Designing a minibinder against the PNT domain of human Protein C-ets-2

Target, the PNT domain of human Protein C-ets-2: ATFSGFKKEQRRLGIPKNPWLWSEQQVCQWLLWATNEFSLVNVNLQRFGMNGQMLCNLGKERFLELAPDFVGDILWEHLEQMIKEN

Starting binder, 93 residues: GPTIPEHRAAFERAVRMFDAAVRDFEEEKDVEDRIEYFKKAKILYVVSKTQARRLQAMEPSPEVRKTIARVERVYAKAEAEYEKLIAAKKAAQ

Modelled complex:
């Protein structure tokens, strides 16, 4: 298969299925994957210098302040999807 | 904040990406890859609706309304196919 989604990236890099368990490095790995997968521009990785616990505790409003408009909408939906699955 | 042309570009991009994800879902044979393509399509569906809502609040447009109606019909079909896929996968366990 030519598409593997984030699940394959998680397996390759040892990233937990549950975002609550991510290290700061694993949050960064997720953002880099998402940037490529969704062709995002201007993702400010420095603003996401946090682990999964901090990330998941942000809530939607605070999360969207860190990543504007289109970019933030995509990232939030994917994060929320993963949280709900775990 | 973003101008009307910028919001329109974001909407059009979300819709193009949504359509591509649905095509990938429809064409893919591997169950796990199909699941991942649908999850991508769902994200882009929600984002497309968010962008449409923002545009309509700024500048009501029959074209945006028509496009989002089509997106909703495409998604409904894909969702029904996904539900069958998940049911079949579960039955095989």
């Amino acid at each position: 298969a030519t598409f593997s989604g984030f699940k394959k990236e998680q397996r390759r890099l040892g990233i937990p299925k549950n975002p609550w368990l991510w290290s700061e490095q694993q949050v960064c790995q997720w953002l880099l994957w998402a940037t490529n997968e969704f062709s995002l521009v201007n993702v400010n990785l420095q603003r996401f210098g946090m682990n999964g616990q901090m990330l998941c505790n942000l809530g939607k409003e605070r999360f969207l302040e860190l990543a504007p408009d289109f970019v933030g909408d995509i990232l939030w939906e994917h994060l929320e999807q993963m949280i709900k699955e775990n | 904040g973003p101008t009307i042309p910028e919001h329109r570009a974001a909407f059009e991009r979300a819709v193009r990406m949504f359509d591509a994800a649905v095509r990938d879902f429809e064409e893919e044979k591997d169950v796990e890859d199909r699941i991942e393509y649908f999850k991508k399509a769902k994200i882009l569906y929600v984002v497309s609706k968010t962008q449409a809502r923002r545009l309509q609040a700024m500048e009501p447009s029959p074209e945006v309304r028509k496009t989002i109606a089509r997106v909703e019909r495409v998604y409904a079909k894909a969702e029904a196919e996904y539900e069958k896929l998940i049911a079949a996968k579960k039955a095989a366990q």

The site centered on target F38, F70 and I74, a hydrophobic patch bordered by E37, D73, E77, H78 and Q81, with F3, K7 and K8 contributing from the N-terminal end. The binder's second helix set I43, L44 and V47 against the patch, while its E32, K39, K40 and R54 formed salt bridges with target K7, E85, E37 and D73, respectively. Its first helix added A10, R13 and M17. All structures and binding outcomes here were predicted from models of the interface, not measured.

Trial 1 made E32Q and E36L in the binder's second helix, and the pair was predicted to be very damaging. Neutral Q32 gave up the salt bridge with target K7, and position 36 shifted from target F3 to T2 and S4. Binder K39 also ended up near the positive K7, so the two acids may have been offsetting that charge.

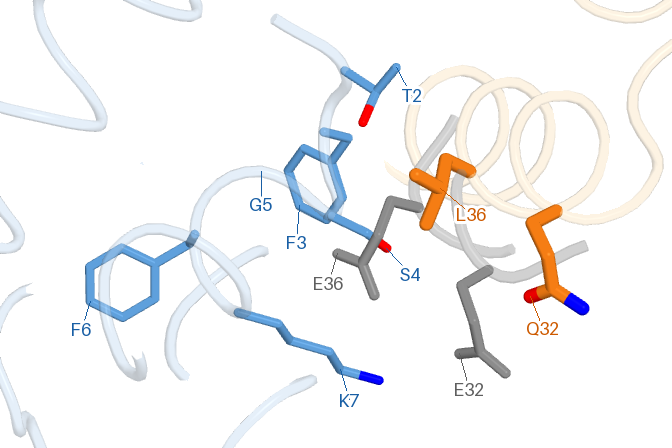
Binder E36L and E32Q near target T2, F3, S4 and K7, with old side chains in gray, new ones in orange and target residues in blue. Each close-up shows one of several predicted models, with close polar atoms joined by dashes; the text counts only contacts that most of the models share.

Trial 2 combined A14V, E28M and T50S, with no expected change in affinity. In the first helix, position 14 traded a faint contact with target F70 for one with I74. Loop residue 28 and helical residue 50 had only grazed the target and now had no stable contact, so probably little was at stake. The starting design remained the current lead.

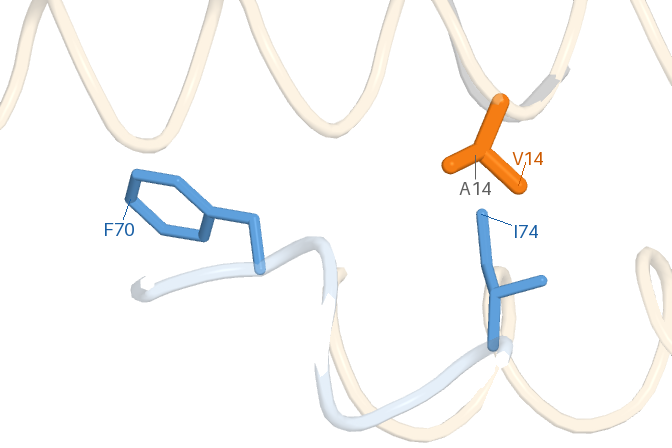
Binder A14V beside target F70 and I74.

Trial 3 introduced K42E and V46K, which outperformed the start in silico. Binder K42 had only brushed target Q81, whereas E42 hydrogen-bonded to it. K46 lay against target E77 as valine had, though close to the positive target K84. The new hydrogen bond was a plausible source of the gain, but neither substitution was tested alone. Both entered the current lead.

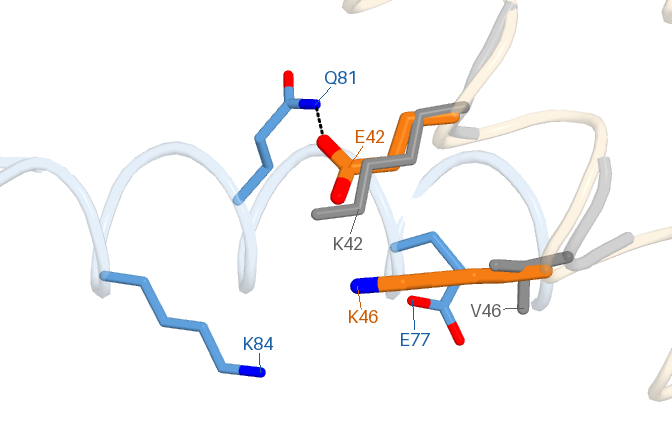
Binder V46K and K42E with target E77, Q81 and K84.

In trial 4, R13K, D33E and K46V were expected to reduce affinity sharply. In the current lead, binder R13 hydrogen-bonded to the backbone of target F38 and S39, D33 paired with target K8, and K46 rested on target E77. The variant could not be placed reliably, so its contacts offered no explanation.

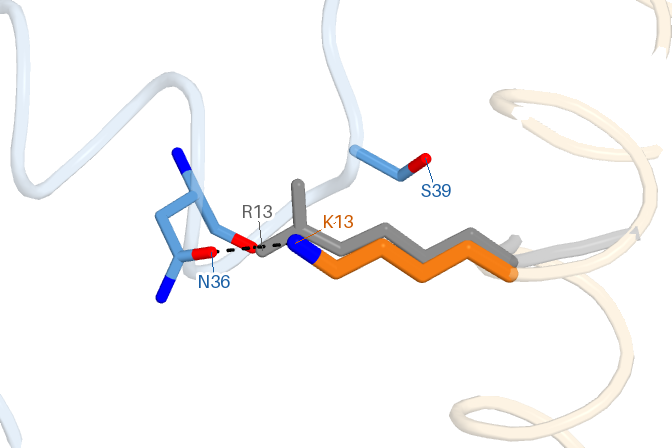
Binder R13K near target N36 and S39, with the old binder overlaid on the new pose.

Trial 5, I43L with T50S, underperformed in silico. Leucine kept isoleucine's contacts with target F38, I74, E77 and H78 but not Q81. Nearby, binder E42 lost its bond to Q81 and binder L44 left F38, although S50 gained a hydrogen bond to target D73. Because T50S had been part of a neutral trial, leucine's different branching was the likelier cause.

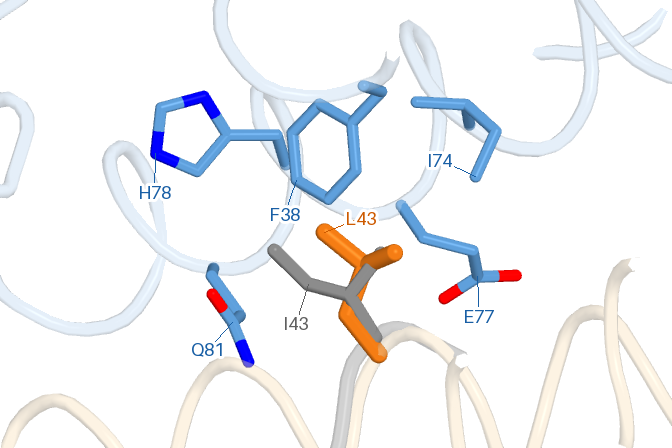
Binder I43L among target F38, I74, E77, H78 and Q81.

A10D and K40Y, in trial 6, were predicted to be tolerated without benefit and were not kept. Binder D10 touched target F70 as alanine had. Y40 gave up the salt bridge with target E37 but reached target G5, W33 and the backbone of F6, while binder R13 lost its backbone hydrogen bonds. Gains and losses apparently canceled.

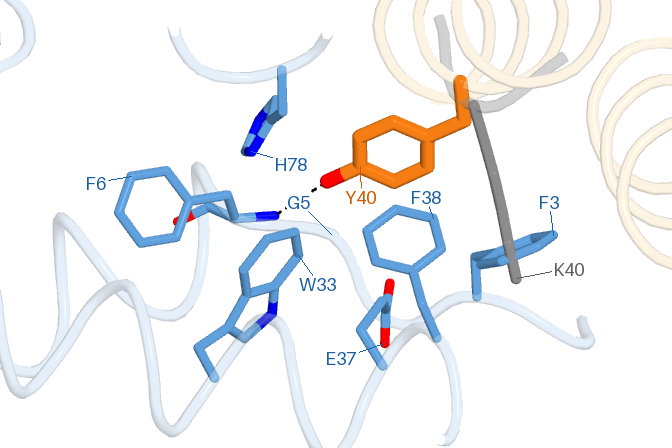
Binder K40Y with target F3, G5, F6, W33 and E37.

Trial 7 brought together R13T, I43Q and Q51Y, a set expected to hurt badly. Binder T13 still touched target F70 but made no backbone bonds, while Y51 packed against and hydrogen-bonded to target F70 and D73. Q43 bonded to the backbone of target I74 and lost Q81. Placing a polar amide in the hydrophobic center may have been costly, though that effect was not isolated.

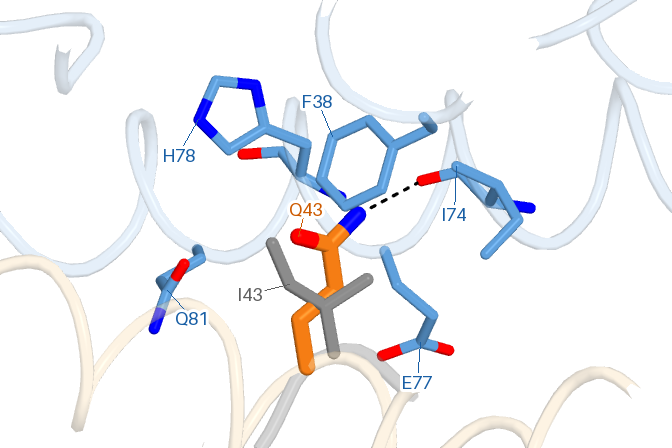
Binder I43Q among target F38, I74, E77, H78 and Q81.

Trial 8 tested R13Y alone, and predicted affinity stayed about level. Tyrosine preserved the contact with target F70 and the bond to the F38 backbone, losing the one to S39. Arginine's charge therefore seemed dispensable, but the current lead stood.

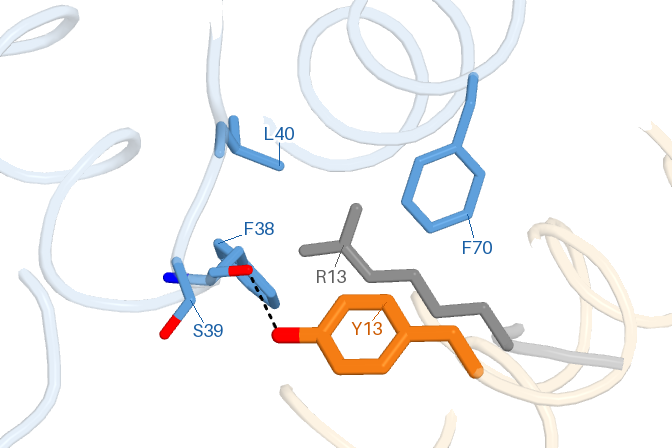
Binder R13Y beside target F38, S39 and F70.

Trial 9 made R13A, K46V and Q51F, together predicted to be slightly advantageous. Binder F51 replaced a hydrogen bond to target D73 with packing against F70 and D73, a reasonable setting for an aromatic ring. V46 kept its contact with target E77 without putting a positive charge near K84. A13 made no lasting contact, but binder P2 and H7 now met target F70 as binder V47 left it. All three substitutions passed into the current lead, their separate contributions unknown.

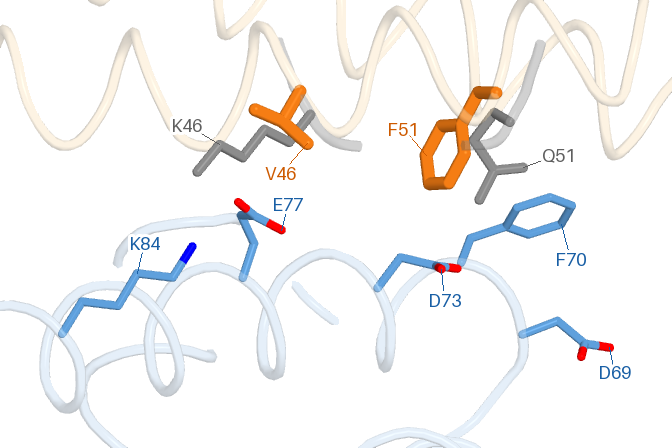
Binder Q51F and K46V with target F70, D73, E77 and K84.

Trial 10, H7Y with V46K, roughly matched the current lead in silico and was not adopted. Binder Y7 lay on target F70 as histidine had, one ring standing in for another. K46 again touched target E77 near the like-charged K84, suggesting that position 46 had little preference between lysine and valine.

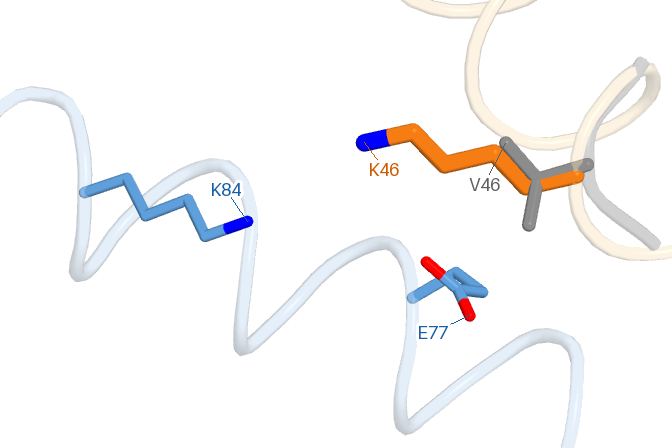
Binder V46K beside target E77 and K84.

In trial 11, I43V was expected to enhance affinity slightly, and it joined the current lead. Valine retained target F38, E77 and H78 while releasing Q81, and binder K40 gained a hydrogen bond to the backbone of target E37. Valine shares isoleucine's branching at the beta carbon, unlike leucine or glutamine, so it may have preserved the fit while letting the helix settle.

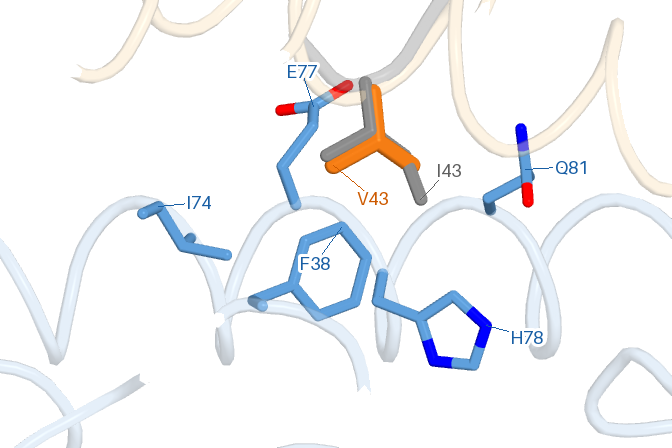
Binder I43V among target F38, I74, E77, H78 and Q81.

Trial 12 combined E6V, V43M and L44Y and underperformed by a wide margin in silico. Binder V43 and L44 had both rested on target F38, while E6 had only skimmed F70. Larger side chains might have crowded the center, but with no trustworthy model of the complex this remained a guess.

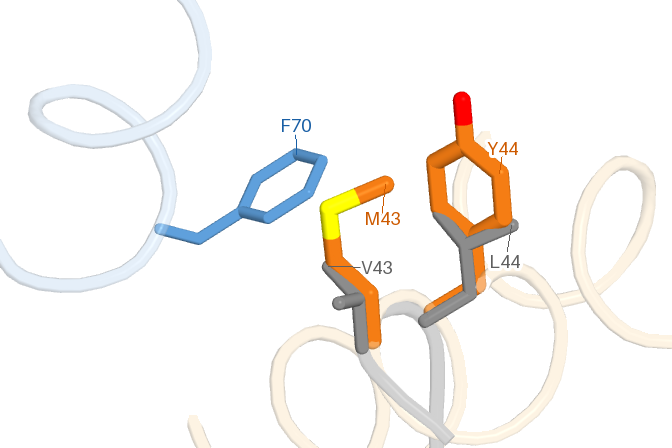
Binder V43M and L44Y with target F70, the old binder superimposed on the new pose.

E6L and D33Q, in trial 13, were predicted to be severely damaging. Again the binder's placement was uncertain. Glutamine could not reproduce the salt bridge from binder D33 to target K8, and leucine removed an acid lying near target F70. Both positions had figured in earlier large predicted losses, always with other substitutions, so neither could be singled out.

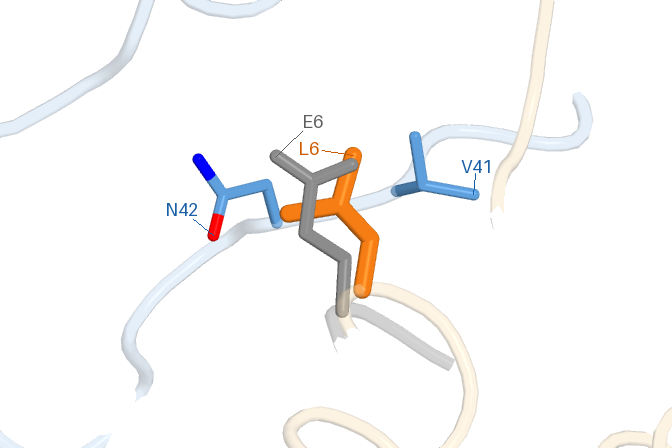
Binder E6L near target V41 and N42, with the old binder overlaid on the new pose.

Trial 14 paired P2R with F51K, which were expected to reduce affinity greatly. Binder P2, in the N-terminal loop, had lain against target D69 and F70, and F51 against F70 and D73. No dependable arrangement emerged for the variant. Flexible, charged side chains were presumably poor partners for the F70 ring despite the neighboring acids.

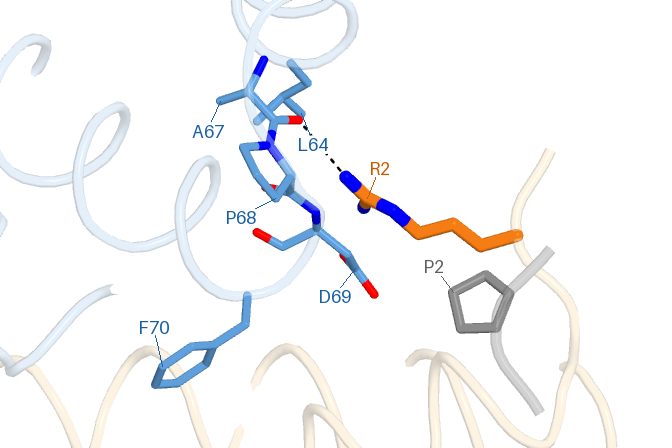
Binder P2R near target P68, D69 and F70.

Trial 15 made the single substitution P2Q, which was expected to hurt. Glutamine kept target D69 but lost F70. Binder H7 also left F70, although M17 and V47 reached it, and binder D33 lost its salt bridge with target K8. Proline's rigid, nonpolar ring may have held the start of the binder against F70, which would also fit the P2R result.

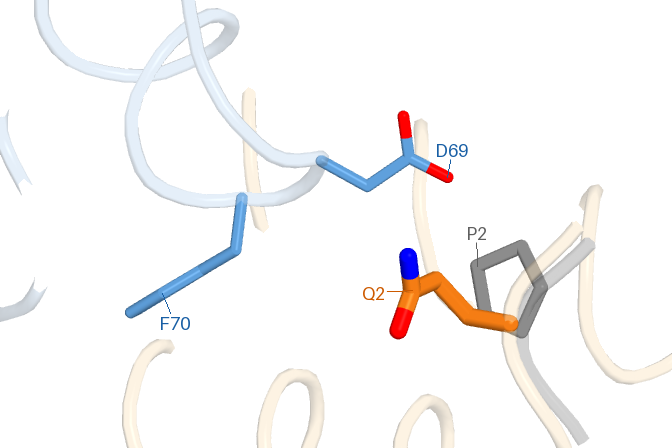
Binder P2Q beside target D69 and F70.

In trial 16, F51I was predicted to be tolerated, with no gain over the current lead. Isoleucine still covered target F70, and binder V47 took up the packing against D73. A nonpolar side chain seemed sufficient here even without a ring.

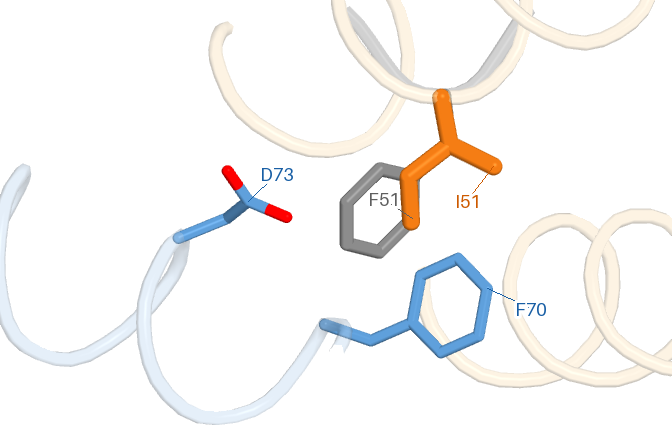
Binder F51I beside target F70 and D73.

The best design came from trial 11. It carried R13A, K42E, I43V and Q51F, had a confidently modeled interface, and far outperformed the start in silico.

Final binder: GPTIPEHRAAFEAAVRMFDAAVRDFEEEKDVEDRIEYFKKAEVLYVVSKTFARRLQAMEPSPEVRKTIARVERVYAKAEAEYEKLIAAKKAAQ

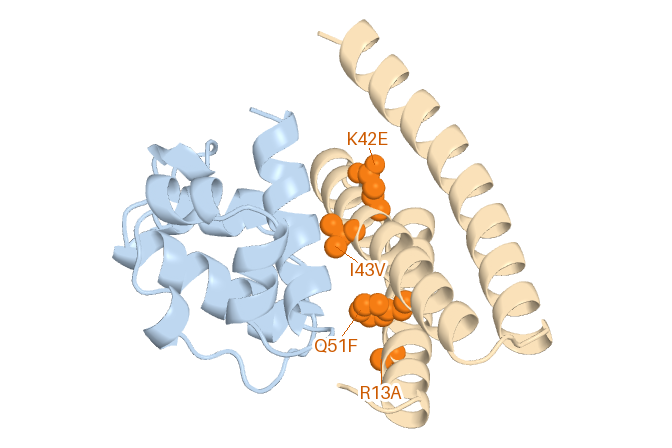
The whole final complex, with the target in pale blue, the binder in pale orange and side chains that differ from the start as orange spheres.

Overall, the predictions favored a compact nonpolar center on the binder: valine or, slightly less, isoleucine at 43 against target F38, E77 and H78, supported by binder M17, L44 and V47. They also favored surrounding target F70 with proline at binder position 2, histidine or tyrosine at 7, and phenylalanine or isoleucine at 51. At the rim, the favored design matched binder E32 and D33 to target K7 and K8, binder K39, K40 and R54 to target E85, E37 and D73, and binder E42 to target Q81. Binder positions 13, 40 and 46 appeared more permissive.

The predictions disfavored replacing binder P2. With less certainty, since these substitutions came in combinations, they also argued against leucine, methionine or glutamine at 43, tyrosine at 44, lysine at 51, and changes to the binder's acids at 6, 32, 33 and 36.